# Getting a nanobody to hold the V121 patch and W41 loop of a flax S-protein homolog

The target is an S-protein homolog from Linum, the flax genus, and the sequence shown may be only one domain of it. The site is awkward because it mixes chemistries. Greasy spots (W41, I117, V121) sit close to charged K44, E120 and D134, and the T130 to D134 loop offers exposed backbone as well as side chains. A binder has to cover the grease and still satisfy the polar groups around it.

Target sequence: MTTTTTVTAAAWTVAVAVLLTMGWSADGQIVKTTDVTVTNWLSKGQDLTMHCKSKEDDLGEQVLHKLGTFSWHFIPNFFGKTLFFCSFSWDGSGGNRYFDIYVEKRDKDRCTDCKWIVSEVGPCWYNATTAAYDVCYGYKSSLL

The binder is a nanobody of 112 residues. Its numbering here simply runs along the chain, not by an antibody scheme.

Starting nanobody: EVQLVESGGGLVQAGGSLRLSCVASGITLRNHLLAWYRQPPGNERDWVATILRENTLYADSVKGRFTVSRDNAKNTLYLQMNSLEPEDTATYYCWDFSKGIWGQGTLVTVSS

The two are predicted to dock like this:
């Protein structure tokens, strides 16, 4: 079964986002979706260029201004193999930095609204238990 | 309540040193993405340094002179400022990216 992805690009958040995270099946059951949001928290207020892909979808290049966001939603596939991988770059990055922003094995049991901030030192995941972006990762191929 | 409180600012001669502290209350700073910013008189707030665990980044203007560090046991972020120059005169703020909060600021004045 193939993962279904729908892309919503936004420069700022809209209060209707909760309604977009749920779908309906033909028999009236709610089909659970997963949302991923990336926010540009580069320290100098630089623009963040990002490009995320999965096996099925290319989300296109996005340029996020200071504090800008990019969001998308999808239905994870039933084999637990959904992966979105991203490249990130900014003025002074020395090229692309890479991170797997959604890995179904890592993420499906911890978030359905998976929020991230991206800085020069790496992405940080929003932990709803602490109400903070306090789970942080390094970039895959960056020198820190 | 959650707050960040900076201290350690003051008047110092060029070439001198100061250590700024940012003490957090109501939150634990462990594993937080933290930074120092500064706002020179009449200017925008500028980035100084960022820290996540042992990883640090510095603005070019302070690299080699300033050191950011943290003490998780004291729930405190530090900025050691050496070889101070008049251009370092500013109000210094700590920022917690993980929680989205600013401190109130501490004034540093560097005289020639």
């Amino acid at each position: 079964m193939t993962t279904t992805t729908t892309v919503t690009a936004a420069a700022w958040t809209v209060a209707v986002a909760v309604l977009l995270t749920m779908g309906w099946s033909a028999d009236g059951q709610i089909v659970k979706t997963t949302d991923v949001t990336v926010t540009n928290w580069l320290s100098k207020g630089q623009d963040l260029t990002m490009h995320c892909k999965s096996k099925e979808d290319d989300l296109g290049e996005q340029v996020l201004h200071k504090l800008g966001t990019f969001s998308w939603h999808f239905i994870p596939n039933f084999f637990g193999k959904t992966l979105f991988f991203c490249s990130f770059s900014w003025d002074g990055s020395g090229g692309n930095r890479y991170f797997d922003i959604y890995v179904e094995k890592r993420d499906k049991d911890r978030c359905t609204d998976c929020k991230w901030i991206v800085s020069e030192v790496g992405p940080c995941w929003y932990n709803a238990t602490t109400a903070a972006y306090d789970v942080c990762y390094g970039y895959k191929s960056s020198l820190l | 309540e959650v707050q960040l409180v900076e201290s350690g600012g003051g008047l110092v001669q060029a070439g001198g040193s100061l250590r700024l502290s940012c003490v957090a209350s109501g939150i634990t700073l462990r594993n937080h993405l933290l930074a120092w910013y500064r706002q020179p008189p009449g200017n925008e707030r500028d980035w100084v340094a960022t820290i996540l665990r042992e990883n640090t980044l510095y603005a070019d203007s302070v690299k080699g002179r300033f050191t950011v560090s943290r003490d998780n046991a004291k729930n405190t972020l530090y900025l050691q400022m050496n070889s101070l120059e008049p251009e370092d005169t500013a109000t210094y703020y700590c920022w917690d990216f993980s929680k989205g909060i600013w401190g109130q600021g501490t004034l540093v004045t560097v005289s020639s």

All of this is computed, not measured: the complexes are predicted structures, and each verdict on binding comes from scoring the modelled interface. Each round starts from the current lead, which changes only when a round beats it.

## CDR2 and its neighbors, facing V121 and C136

Round 1. With L to D at position 52 and R to S at position 53, the overall complex is predicted to be much more loosely bound. In the lead, the binder's L52 in CDR2 lies against the target's V121 and C136, while the R53 side chain hydrogen-bonds to the backbone of C136. With the pair in place, the model no longer settles on a dependable placement, so no new contacts can be read. A charged aspartate is probably a poor stand-in for leucine beside V121, but the two replacements weren't separated.

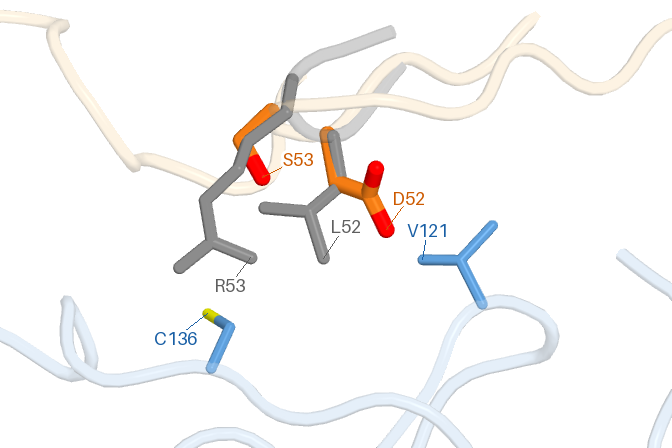
L to D at position 52 and R to S at position 53, laid onto the earlier design's pose, with the old side chains gray, the new ones orange and the target's V121 and C136 blue. These views use one predicted model apiece and draw its polar contacts as dashes; the description keeps to bonds found in a majority of the models.

Round 2. Variant: L to G at position 33 with F to V at position 97. Predicted verdict: strongly destabilizing for binding. L33, in CDR1, only grazes the target's I117, S119, V121 and C124. F97, in CDR3, stacks its bulk against the target's W41. Neither replacement yields a trustworthy pose. Both are smaller, and valine has no aromatic ring to offer W41, so lost surface is a reasonable guess.

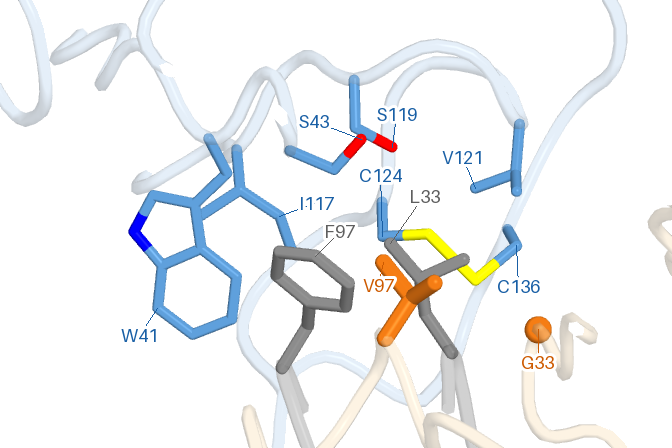
L to G at position 33 and F to V at position 97, near the target's W41, I117 and V121.

Round 3. When you put T to S at position 50 and L to E at position 57 into the binder, predicted affinity for the target falls sharply. Both sit in CDR2. T50 hydrogen-bonds to the target's S43, and L57 covers E120 and V121. Serine keeps a hydroxyl, so it looks like the milder swap. Glutamate puts a charge where a greasy side chain met V121, which may be the trouble. With the binding pose lost, that stays a suspicion.

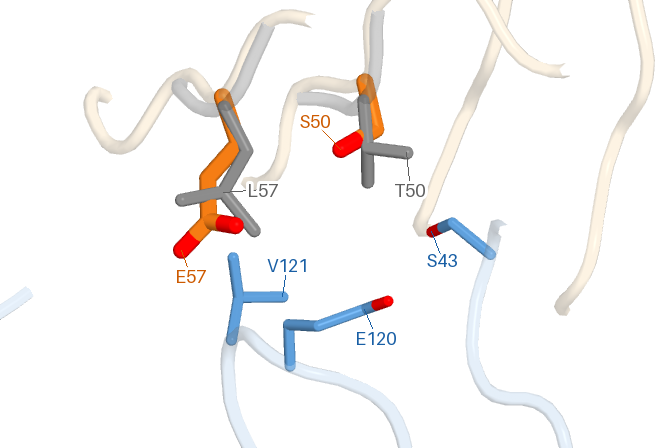
T to S at position 50 and L to E at position 57, laid onto the earlier design's pose, with the target's S43, E120 and V121.

Round 4. Basically, N to S at position 31 plus L to F at position 52 is predicted to push binding steeply downward. The binder's N31, in CDR1, lightly brushes the target's D134 and C136, and L52 is the same V121 and C136 contact as in round 1. Phenylalanine is still greasy, so polarity can't be the objection here. Its extra size might be, though the model gives no reliable interface to check, and serine came along too.

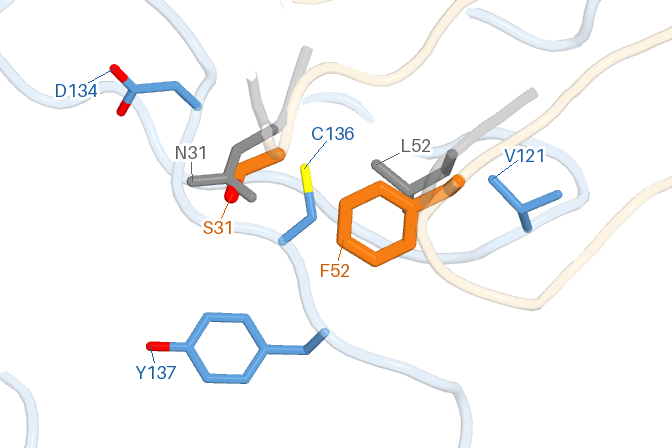
N to S at position 31 and L to F at position 52, near the target's V121, D134 and C136.

## CDR3, facing W41 and Y133

Round 5. With N to W at position 31 and F to S at position 97, the overall complex is predicted to be far more loosely bound. N31 had only that light contact with D134 and C136, whereas F97 was pressed against the target's W41. Serine is small, polar and ringless, so it likely gives W41 little to hold. Tryptophan at 31 is also a big change, and with no firm docking to inspect, its share is unknown.

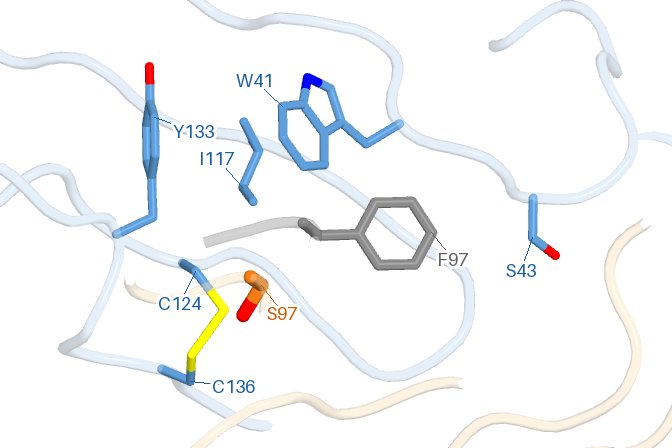
F to S at position 97, near the target's W41 and I117.

Round 6. Variant: N to R at position 55 with S to N at position 98. Predicted verdict: strongly destabilizing for binding. The binder's N55, in CDR2, merely skims the target's V121. S98, in CDR3, does much more: it pairs backbone to backbone with the target's Y133, its side chain hydrogen-bonds to the Y133 backbone, and it rests against that residue. The variant has no well-defined pose. Asparagine is larger than serine, so crowding near Y133 is plausible, but the arginine can't be cleared.

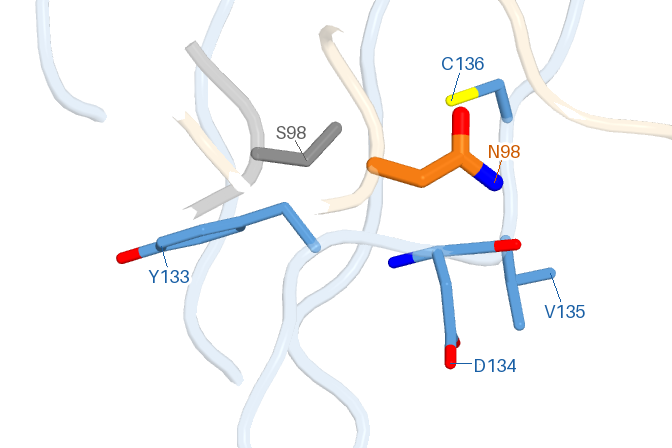
S to N at position 98, near the target's Y133 and D134.

Round 7. When you put L to R at position 57 and W to K at position 95 into the binder, predicted affinity for the target drops a long way. L57 covers the target's E120 and V121, and W95, in CDR3, leans on W41. Both replacements trade greasy surface for positive charge, which probably costs more than it earns. Arginine's charge is opposite to E120's, yet that doesn't rescue the pair: the predicted placement falls apart.

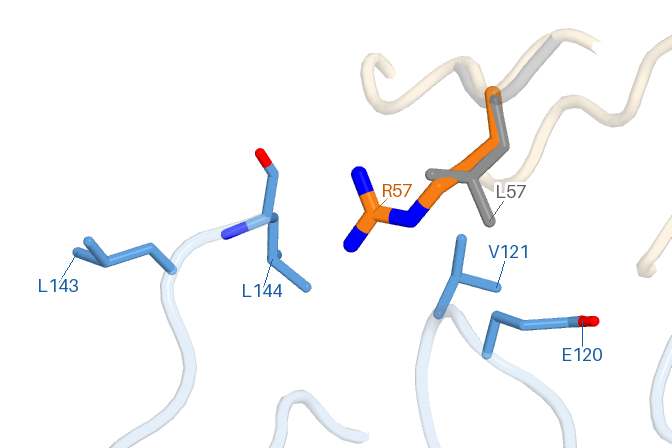
L to R at position 57, laid onto the earlier design's pose, with the target's E120 and V121.

Round 8. Basically, F to T at position 97 plus S to V at position 98 is predicted to push binding sharply downward. The lead has F97 against the target's W41 and S98 bonded to Y133 through both backbone and side chain. Threonine removes the ring facing W41, a likely loss. Valine can't make the side-chain hydrogen bond, but whether that matters can't be told from this pair, since the model finds no convincing arrangement.

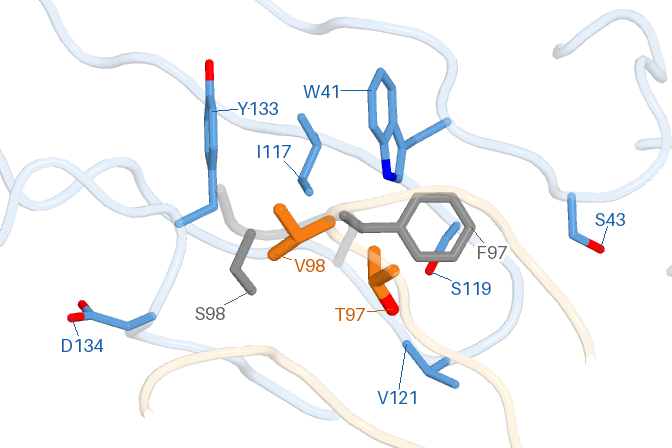
F to T at position 97 and S to V at position 98, near the target's W41 and Y133.

Round 9. With L to F at position 57 and S to R at position 98, the overall complex is predicted to be much more loosely bound. L57 was resting on the target's E120 and V121, and S98 was tucked against Y133 with its hydrogen bonds. Both newcomers are bulkier, so crowding is a fair inference. The new interface is too uncertain to show which one does the harm.

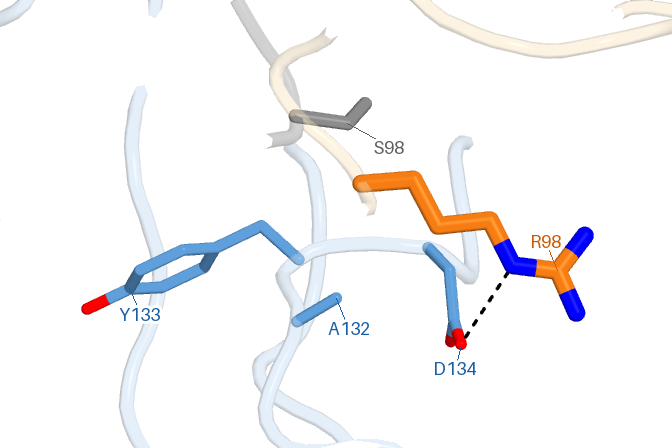
S to R at position 98, near the target's A132, Y133 and D134.

## CDR1 and CDR2 around V121

Round 10. Variant: H to T at position 32 with L to R at position 52. Predicted verdict: strongly destabilizing for binding. H32, in CDR1, has only slight contact with the target's A132 and D134, while L52 is the greasy contact to V121 and C136. Arginine there carries the opposite charge to round 1's aspartate, and the result is just as poor. That suggests charge of either sign is unwelcome, though both tests had a partner edit and neither gave a usable pose.

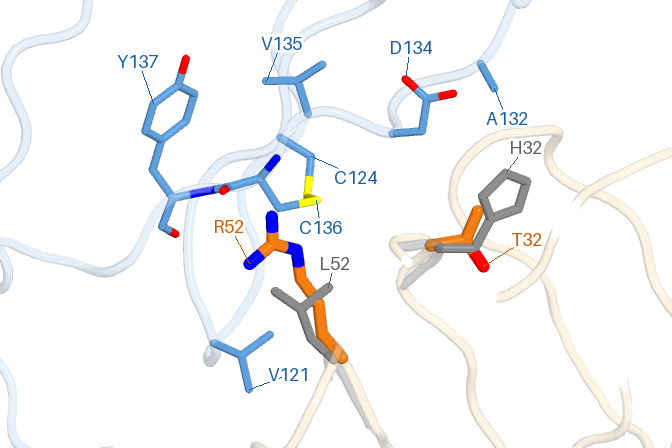
H to T at position 32 and L to R at position 52, laid onto the earlier design's pose, with the target's V121, A132, D134 and C136.

Round 11. When you put L to P at position 33 and R to K at position 53 into the binder, predicted affinity for the target falls heavily. L33 skirts the target's I117, S119, V121 and C124, and the R53 side chain bonds to the C136 backbone. Lysine keeps arginine's positive charge, so losing that charge can't be the cause. Beyond that the contacts don't explain the result, as the variant isn't confidently docked.

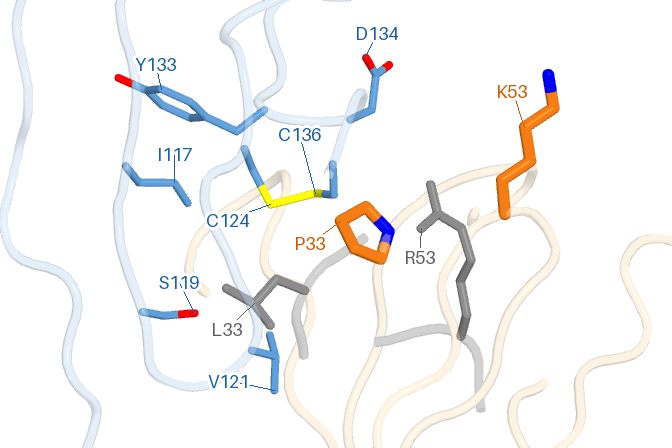
L to P at position 33 and R to K at position 53, near the target's I117, V121 and C136.

Round 12. Basically, L to F at position 52 plus F to W at position 97 is predicted to push binding far downward. L52 meets the target's V121 and C136, and F97 meets W41. Both replacements are greasy and aromatic, so what they add is mostly size, and excess bulk is the natural suspect. This is the second poor showing for phenylalanine at 52, again in company and again without a settled pose.

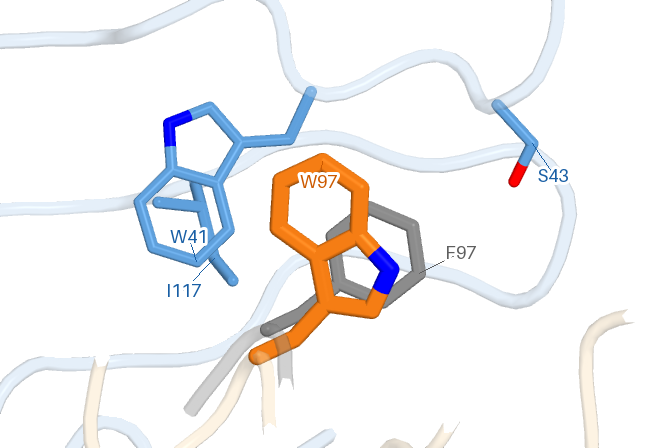
F to W at position 97, near the target's W41, S43 and I117.

Round 13. With R to N at position 53 and N to L at position 55, the overall complex is predicted to be more tightly bound. The R53 side chain gives up its hydrogen bond to the target's C136 backbone, and N53 makes no lasting contact in its place. Meanwhile L55 now lies against V121, which N55 only skimmed. Greasy against greasy probably helps, and the lost bond is evidently affordable in this pairing. Both replacements carry forward into the current lead.

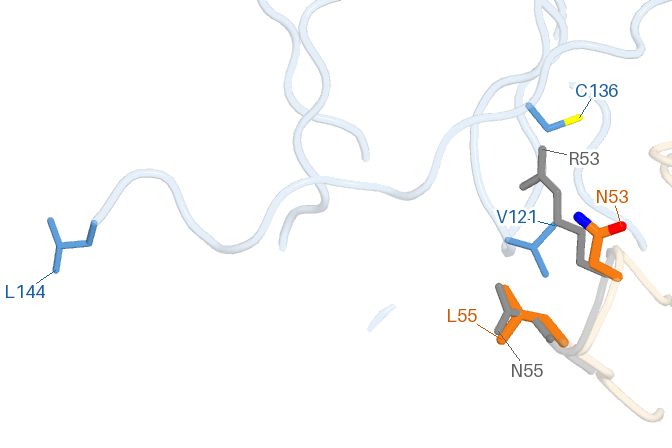
R to N at position 53 and N to L at position 55, near the target's V121 and C136.

Round 14. Variant: L to R at position 33 with L to V at position 52. Predicted verdict: strongly destabilizing for binding, measured against the new lead. L33 sits by the target's I117, S119, V121 and C124, and L52 covers V121 and C136. A charge at 33 is a poor match for the greasy I117 and V121, which may be why the docking dissolves. Valine at 52 is a gentler change, but it isn't exonerated.

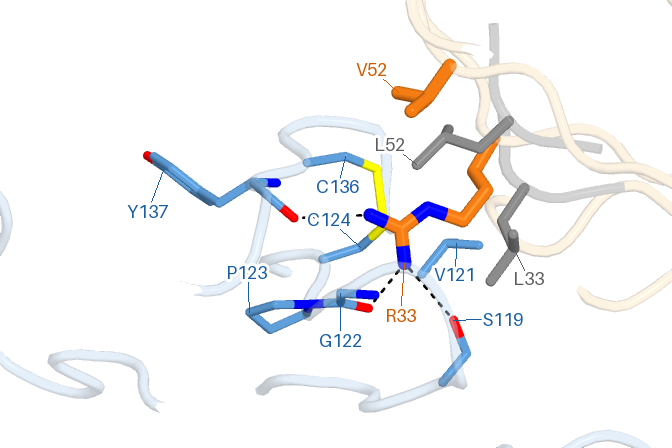
L to R at position 33 and L to V at position 52, near the target's S119, V121, C124 and C136.

## CDR3 and its partners, again at Y133 and W41

Round 15. When you put L to F at position 33 and S to G at position 98 into the binder, predicted affinity for the target falls steeply. L33 has its light contacts around V121, and S98 has its hydrogen bonds and close contact with the target's Y133. Glycine has no side chain to rest against Y133, while phenylalanine is bulkier than leucine. Either change of size could be to blame, and the model offers no firm pose to decide between them.

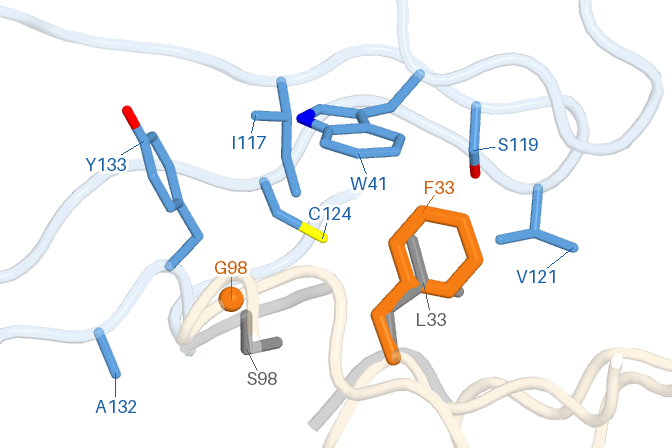
L to F at position 33 and S to G at position 98, laid onto the earlier design's pose, with the target's I117, V121 and Y133.

Round 16. Basically, L to I at position 55 plus S to A at position 98 is predicted to push binding upward. I55 keeps the contact with the target's V121. A98 keeps the backbone pairing with Y133 and still rests against it, losing only the side-chain hydrogen bond to the Y133 backbone. A small nonpolar side chain seems to suit this spot, though the gain can't be divided between the two replacements. Both join the current lead, alongside N53.

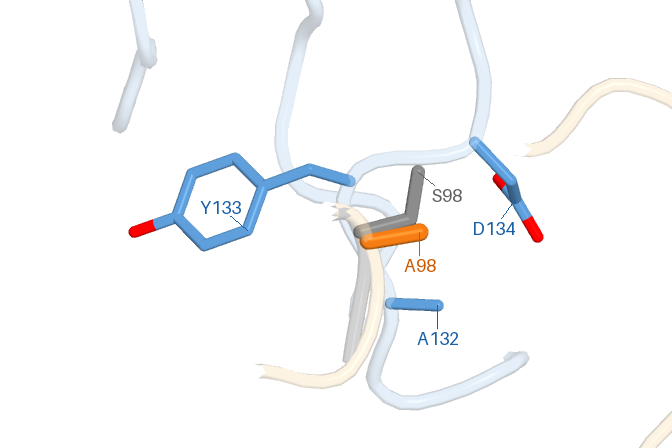
S to A at position 98, near the target's A132, Y133 and D134.

Round 17. With L to V at position 57 and F to W at position 97, the overall complex is predicted to be far more loosely bound. L57 covers the target's E120 and V121, and F97 covers W41. Valine is smaller than leucine and tryptophan larger than phenylalanine, so a size mismatch may be at work. Tryptophan at 97 also did badly in round 12, but it has never been tried alone, and here too the pose is unreliable.

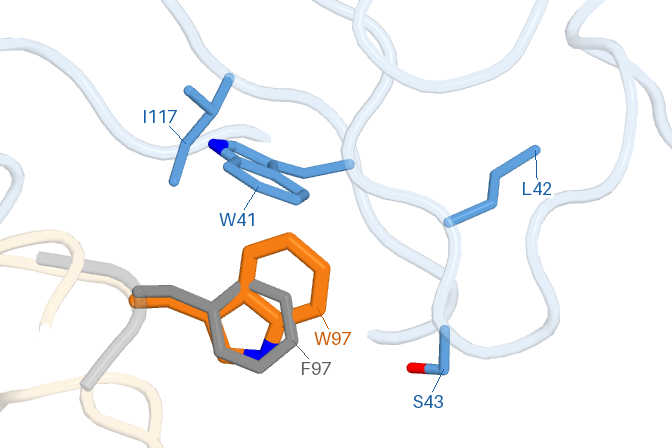
F to W at position 97, near the target's W41, S43 and I117.

## The design that comes out on top

The best design overall is the lead from round 16. It differs from the start by R to N at position 53, N to I at position 55 and S to A at position 98. It is predicted to bind better than the start, through a confidently modelled interface.

Final nanobody: EVQLVESGGGLVQAGGSLRLSCVASGITLRNHLLAWYRQPPGNERDWVATILNEITLYADSVKGRFTVSRDNAKNTLYLQMNSLEPEDTATYYCWDFAKGIWGQGTLVTVSS

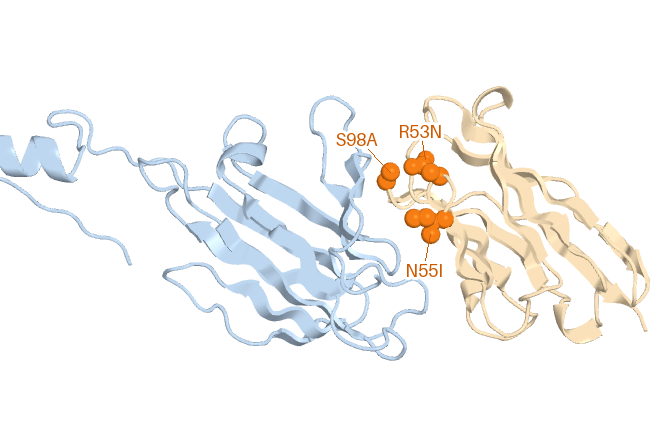
The whole final complex, with the target pale blue, the binder pale orange and the side chains that differ from the start as orange spheres.

## What this target wants from a binder

The predictions favor a greasy CDR2 surface over the target's V121, built from L52, I55 and L57, with L33 from CDR1 joining in. Charged replacements at 33, 52 and 57 all came out far worse. So did the uncharged ones tried there, which argues for keeping leucine, but every one of those tests was a pair. Position 55 is more open: leucine and isoleucine both appear in improved designs, while arginine appears in a failed one.

Against W41, the predictions favor keeping W95 and F97. Smaller side chains at 97 did badly, and so did tryptophan, always alongside another edit. At 98, next to Y133, alanine is the one replacement seen in an improved design. Larger side chains and glycine all sit in failed pairs, so small but not absent is the best reading.

For the polar contacts, keep T50 facing S43, since even serine there came with a large loss, though glutamate at 57 was present too. The R53 bond to C136 looks dispensable when N53 arrives with a greasy residue at 55. Y37, bonded through its side chain to the S43 backbone, W47 against S43 and K44, and K99, bonded to the backbone of T130 and A131, were never varied. Leaving them alone is the cautious choice, not a tested one.